The target is bacterial elongation factor Ts.

Target sequence: MIDKIKQLREQTGISIAECKKALEKTNGDMEKAMEALRERSRELVDKKAGAETKEGIIESYIHSNSKIGALVELNCQTDFVALNQDFRALAKDLAMQIAATEVENIDDLLAHPFIKDPSKTIQDLINESIAKLGENIKISKFVRFAI

Starting binder: GEEQERANREEIRTNLEILKQVYEAFLKNPDDAEKAEYYFQFAEWGELDLHNFYRDNGLMTPEARRTLARVGAVVEEMRAITEAAKRREARRRQ

Folding the sequences together gives this model.
Amino acid sequence: MIDKIKQLREQTGISIAECKKALEKTNGDMEKAMEALRERSRELVDKKAGAETKEGIIESYIHSNSKIGALVELNCQTDFVALNQDFRALAKDLAMQIAATEVENIDDLLAHPFIKDPSKTIQDLINESIAKLGENIKISKFVRFAI
Amino acid sequence: GEEQERANREEIRTNLEILKQVYEAFLKNPDDAEKAEYYFQFAEWGELDLHNFYRDNGLMTPEARRTLARVGAVVEEMRAITEAAKRREARRRQ
């Protein structure tokens, strides 16, 4: 029971209580439950997109050669999410992306394929994180240094 | 209204029941680093989901904050146990 709930939560970002309800409504049919929860996930992301992001972290990445580095400010709505490990992992992935690619601005970054999974853009990655964490998330600014 | 309050209580109850089951499963194999990590991550998601439910429904009352503090304390205990299991596993592999 709880293993199916974990799998649904991991893949959709929808709350564990809603995941349990979806399993009950579909009599344990994972594919039907998953399909219903993905539609719900898209609705939540759209709803959150306008929310102010007054909290966040600054994260860094220095490449192993010590000649390339990046800082990124990643914002969210509350300090509760700012301290969450998935949020911090996202910030680190973004800092690594910025260091690895010479994007000019935030719009270019958002449109860029994610180097760890080129099937998705950085915007897609952020949308997935908004669904998973339940808060709006925005990249505020970044810098890249190279020598 | 009364229907919305009942639905809210049911959502909170369901989350807490799942967290209880996750914690019970965690305690069965606390020295197995992989299993401990699995249930610890699950509990972190449950804590996040509960927090977000209170926030999104205007239910962040003093009682809700006390509930979140108790859940948070359990999640931090699970984190500490999980990290200890990882350290023991690393020492055994040296």

Every structure and every change in binding described here is computed, not measured.

## Candidate 1

Should W45->D, in the binder's second helix, be considered a gain-of-binding variant?

Result: No, predicted binding is neutral. W45 lies against the target's K6, R9, E10 and K132 and hydrogen-bonds to its D86. Aspartate gives up most of this but forms salt bridges with K6 and R9, which may offset the lost surface.

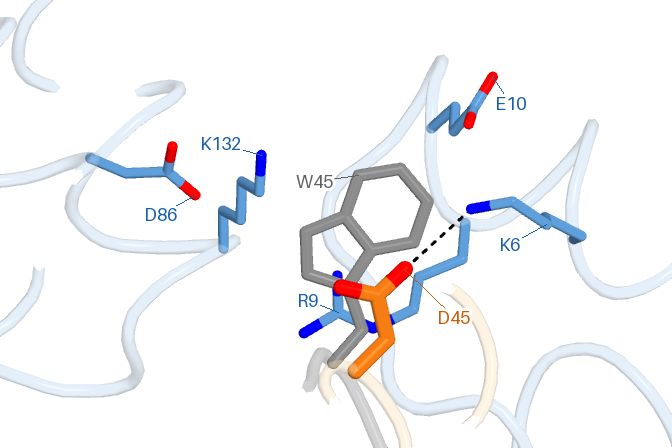
W45->D beside target K6, R9 and D86, with the old side chain gray, the new one orange and target residues blue. In every panel, a dashed line is a polar contact in that particular model; the text follows the consensus of the predictions, so the two can differ.

## Candidate 2

Is this binder improved by L48->F, in the second helix?

Result: It appears not; predicted binding hardly changes. Leucine already covers the target's hydrophobic F80 and L133. Phenylalanine also reaches N84 and K132, but binder W45 and R55 lose hydrogen bonds, so gains and losses may cancel.

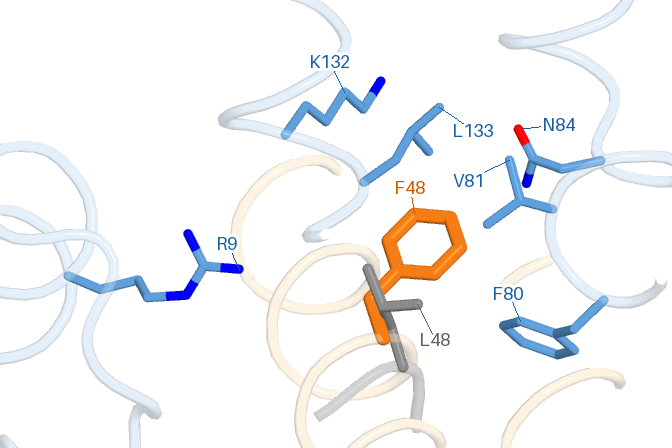
L48->F with target F80, N84, K132 and L133.

## Candidate 3

With W45->Y, is binding to the target tightened or loosened?

Result: Tightened, by the look of the model. Tyrosine keeps tryptophan's contacts with target K6, R9, E10 and K132, and hydrogen-bonds to E10 instead of D86. A smaller ring with a polar tip seems to suit these long, charged side chains. This candidate becomes the template, the design on which further edits are made.

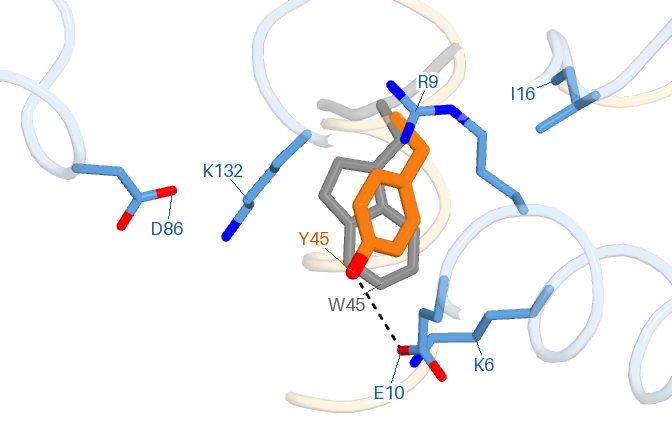
W45->Y among target K6, R9, E10, D86 and K132.

## Candidate 4

In what direction, if any, would F42->D, in the second helix, move binding?

Result: Sharply downward, as predicted. Phenylalanine rests on the target's I2, I5 and K6. Aspartate forms a salt bridge with K6 but leaves both isoleucines, and binder N15 loses target I16. One charge pair is apparently a poor substitute for hydrophobic cover.

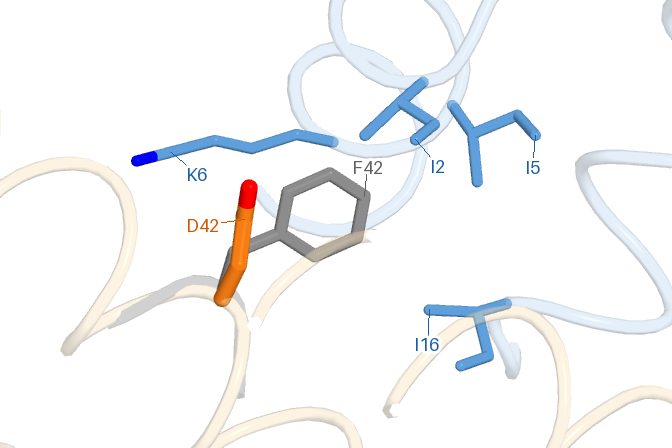
F42->D with target I2, I5 and K6.

## Candidate 5

Does D49->Q, in the second helix, raise, lower or preserve binding?

Result: It lowers predicted binding greatly. Aspartate forms a salt bridge with target R9, touches S15 and hydrogen-bonds to the I16 backbone. Glutamine keeps the last two but loses R9, while binder N15 and Y45 also shed contacts. Being both neutral and longer, it cannot separate charge from size.

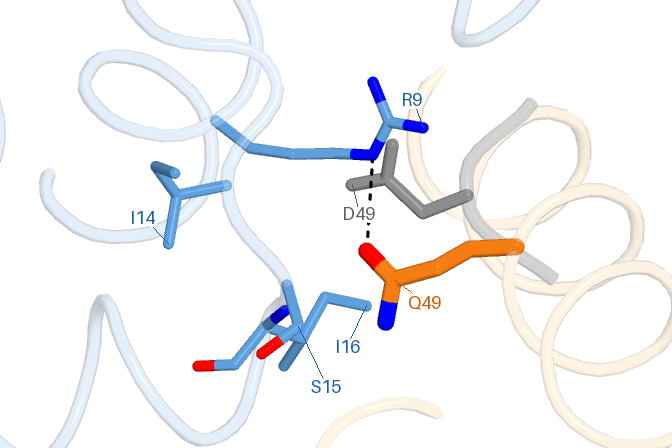
D49->Q with target R9, S15 and I16.

## Candidate 6

Would E11->Y, in the first helix, hurt how this binder sticks to the target?

Result: No, the model suggests no real effect. Both residues hydrogen-bond to target S15 and touch A17. Tyrosine removes a negative charge near target E18, but binder N52 loses its hydrogen bond to the target's L133 backbone, perhaps cancelling any benefit.

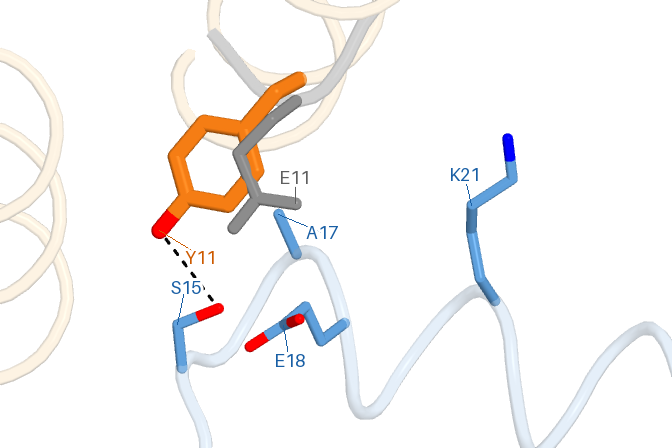
E11->Y near target S15, A17 and E18.

## Candidate 7

Should D49->E be considered a gain-of-binding variant?

Result: No, it is predicted to lose much binding. Glutamate retains the salt bridge to target R9 and the hydrogen bond to the I16 backbone. Yet, as with glutamine, binder N15 loses target I16, and binder Y45 loses K6 and its bond to E10. The extra carbon common to both replacements probably disturbs the surrounding fit.

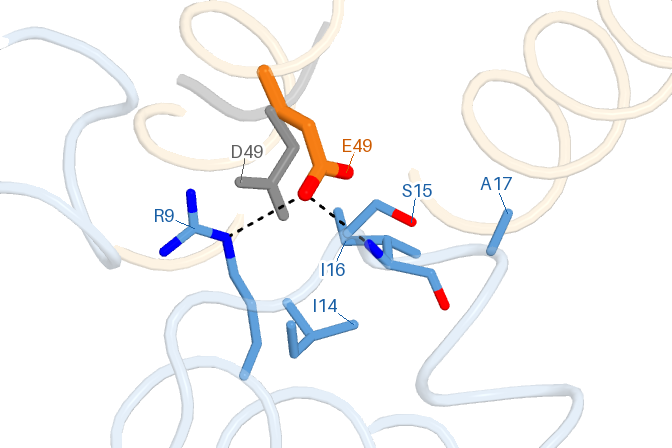
D49->E with target R9, S15 and I16.

## Candidate 8

Is this binder improved by Q41->W, in the second helix?

Result: It appears not; predicted binding worsens. Glutamine only grazes target K6, whereas tryptophan spreads over K6, R9 and E10. Meanwhile binder E11 and T14 lose target A17, and E11 loses its bond to S15. The added bulk may pry the first helix away.

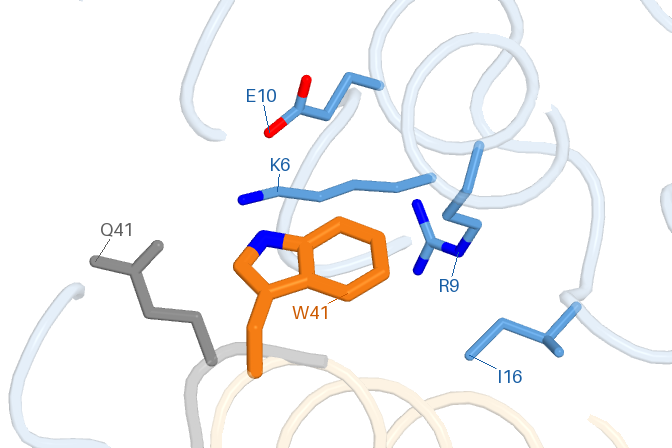
Q41->W with target K6, R9 and E10.

## Candidate 9

With R79->Y, in the third helix, is binding tightened or loosened?

Result: Seemingly neither, in the prediction. Arginine just brushes target Q85, and tyrosine settles against it more fully. This polar contact probably lies too near the edge of the interface to matter much.

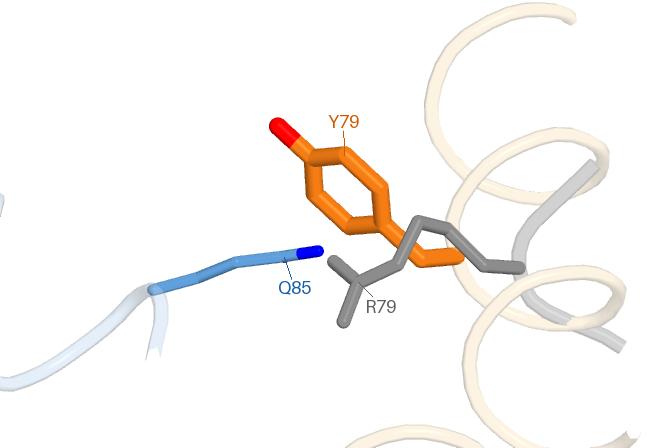
R79->Y beside target Q85.

## Candidate 10

In what direction, if any, would Y45->Q move binding?

Result: Downward, the model says. Of tyrosine's target partners K6, R9, E10 and K132, glutamine keeps only R9, and the hydrogen bond to E10 disappears. It offers neither a ring's broad face nor aspartate's salt bridges, which plausibly explains the loss.

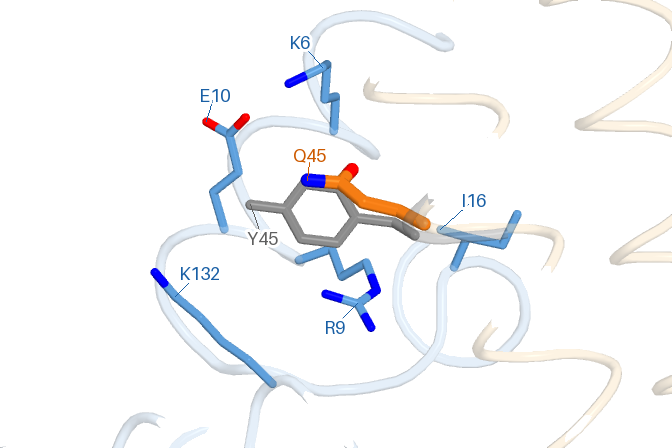
Y45->Q with target K6, R9, E10 and K132.

## Candidate 11

Does N52->H, in the second helix, raise, lower or preserve binding?

Result: It raises predicted binding. Asparagine hydrogen-bonds to the target's L133 backbone and touches G134. Histidine lies along G134 and E135 and hydrogen-bonds to E135, although binder R55 loses its salt bridge there. The compact, polar ring may fit this target loop better. The edit joins Y45 in the template.

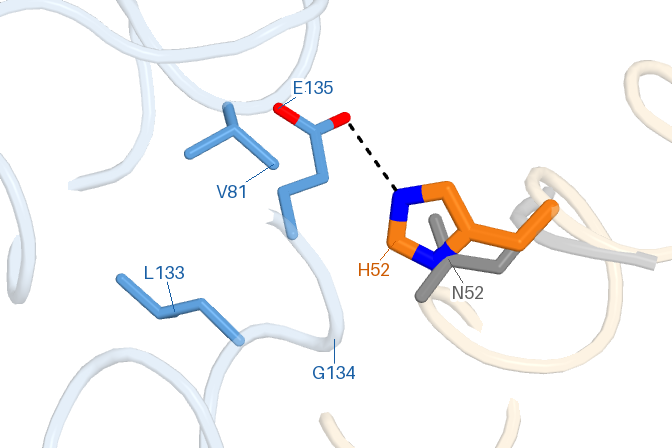
N52->H with target L133, G134 and E135.

## Candidate 12

Would N15->W, in the first helix, hurt how this binder sticks?

Result: Yes, it is predicted to hurt badly. Asparagine nestles against target I16, while tryptophan finds no lasting partner on the target. Although I16 is hydrophobic, there is probably no room beside it for so large a ring.

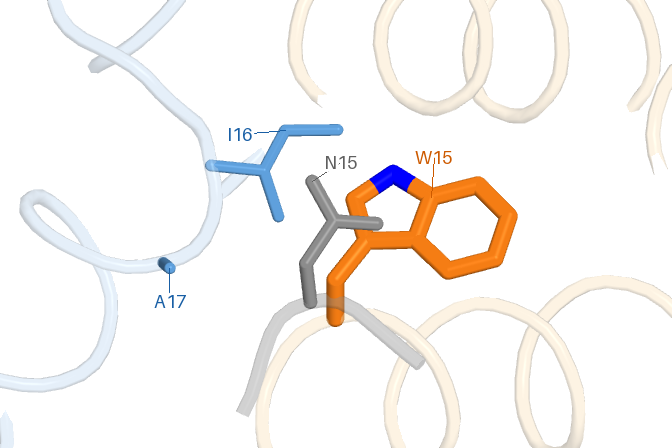
N15->W near target I16 and A17.

## Candidate 13

Should L48->I be considered a gain-of-binding variant?

Result: No, computed binding is neutral. Isoleucine meets target F80 and L133 just as leucine does. Taken with the phenylalanine result, this suggests that the patch accepts hydrophobic side chains of several shapes.

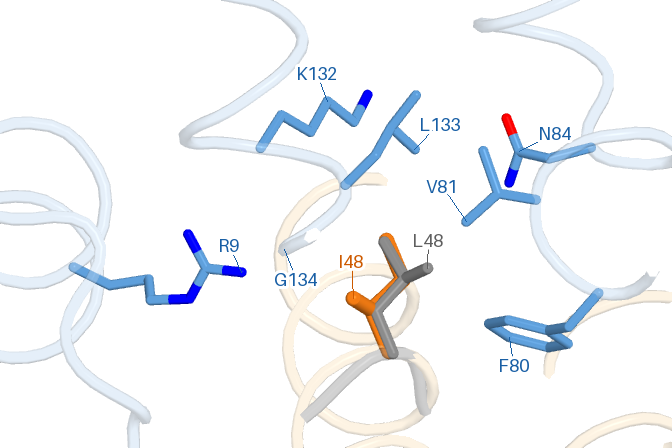
L48->I with target F80 and L133.

## Candidate 14

Is this binder improved by G46->V, in the second helix?

Result: It appears not; modelled binding worsens. Valine, like glycine, makes only glancing contact with target I16. Binder F42 and Y45 now reach I16, but N15 loses it, and E11 loses its bond to target S15. Glycine's lack of a side chain may be what lets its neighbors seat properly.

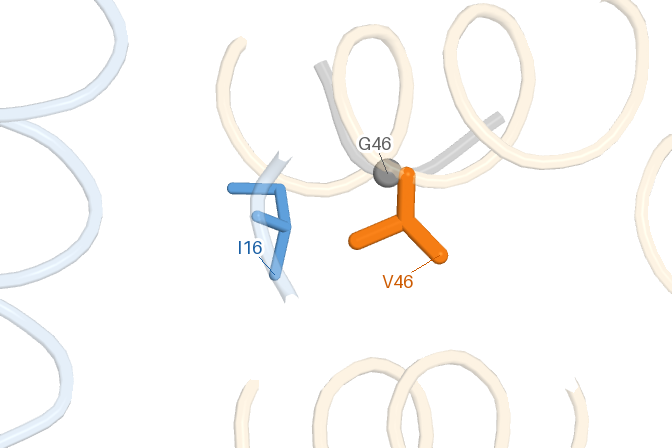
G46->V beside target I16.

## Candidate 15

With H52->R, is binding tightened or loosened?

Result: Neither, by the look of the prediction. Arginine leaves histidine's target partners G134 and E135 and hydrogen-bonds to the G13 backbone, close to the target's positively charged R9 and K48. The new bond may compensate, but the contacts do not readily explain why binding holds.

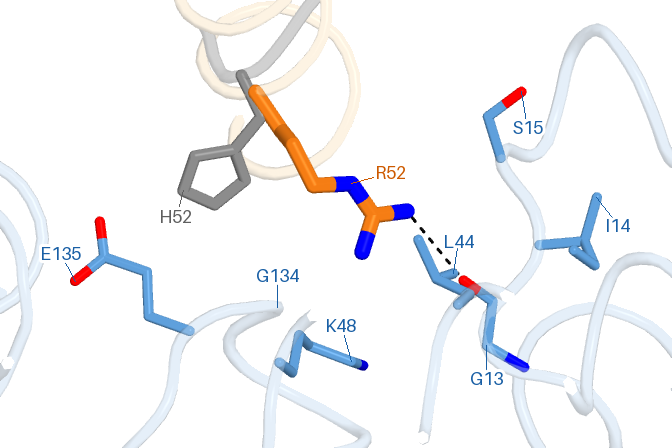
H52->R with target G13, K48, G134 and E135.

## Candidate 16

In what direction, if any, would H51->Y, in the second helix, move binding?

Result: Upward, according to the model. Both rings lean on target T78 and F80, so no new partner accounts for the gain. Tyrosine's larger, less polar ring may cover them better. The template now carries Y45, Y51 and H52.

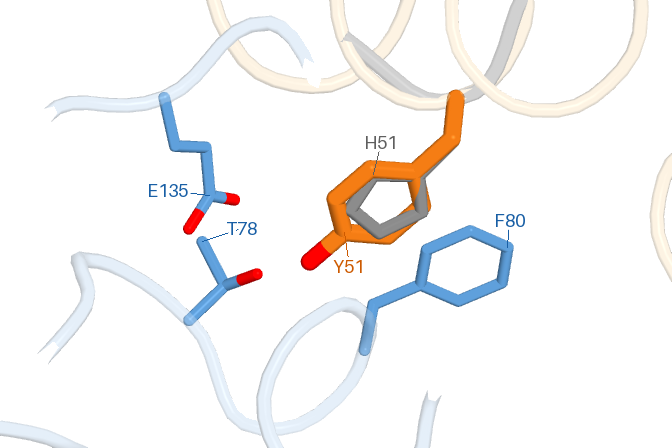
H51->Y against target T78 and F80.

## Candidate 17

Does H52->K raise, lower or preserve binding?

Result: It lowers predicted binding steeply. Lysine forms a salt bridge with target E135 but gives up histidine's contact with G134, and binder R55 loses target T78. Arginine was also positive and also left G134, without penalty, albeit in the template before Y51. The contacts leave this large drop unexplained.

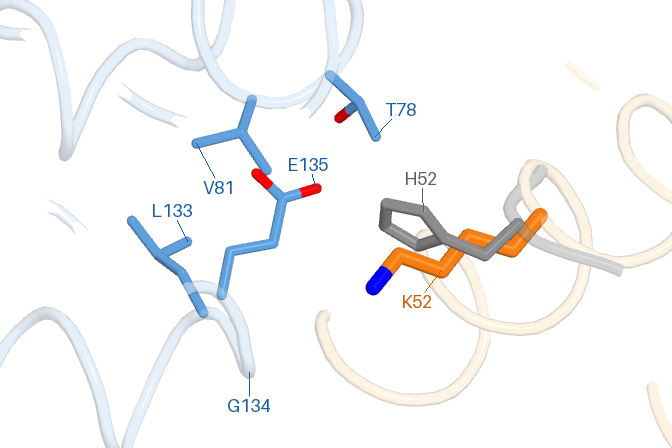
H52->K with target T78, G134 and E135.

## Candidate 18

Would Y51->N hurt how this binder sticks?

Result: Yes, it is predicted to hurt. Asparagine still touches target F80 but no longer reaches T78. Since tyrosine outperforms both histidine and asparagine, this site seems to reward a broad aromatic face.

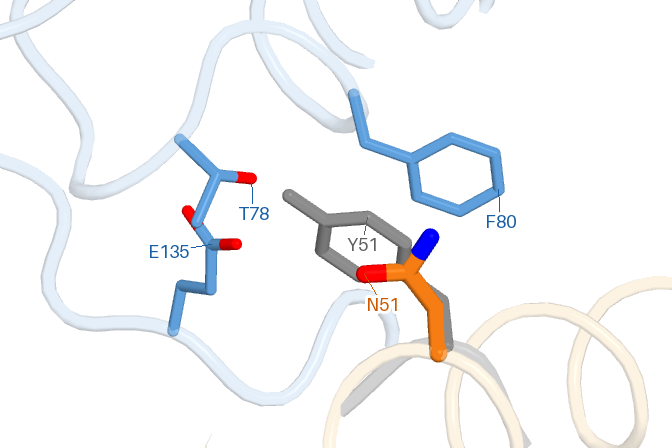
Y51->N with target T78 and F80.

## What the predictions favor

The best design carries W45->Y, N52->H and H51->Y. It is predicted to bind far better than the starting binder, and its interface is modelled with confidence.

Final binder: GEEQERANREEIRTNLEILKQVYEAFLKNPDDAEKAEYYFQFAEYGELDLYHFYRDNGLMTPEARRTLARVGAVVEEMRAITEAAKRREARRRQ

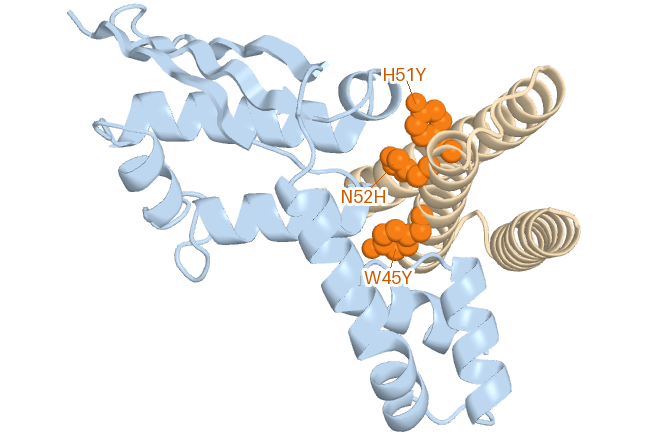
The whole final complex, with the target pale blue, the binder pale orange and side chains that differ from the start as orange spheres.

The binder's second helix carries most of the interface. The predictions favor hydrophobic cover in two places: phenylalanine at 42 over target I2 and I5, and leucine, isoleucine or phenylalanine at 48 over target F80 and L133. They favor tyrosine at 45, among target K6, R9, E10 and K132, and again at 51, against target T78 and F80. At 52, histidine suits the target's G134 and E135 loop, though arginine does about as well by other contacts.

Around target I16, the predictions favor staying small: N15, G46 and D49, whose short acidic side chain pairs with target R9. Binder positions 11 and 79 accept tyrosine with no predicted gain.

The things to avoid are added bulk at 15, 41 or 46, a longer side chain at 49, aspartate at 42, an amide in place of either favored tyrosine, and lysine at 52. In these predictions, a new salt bridge or a wider contact is no guarantee of tighter binding, especially when neighboring residues lose their hold.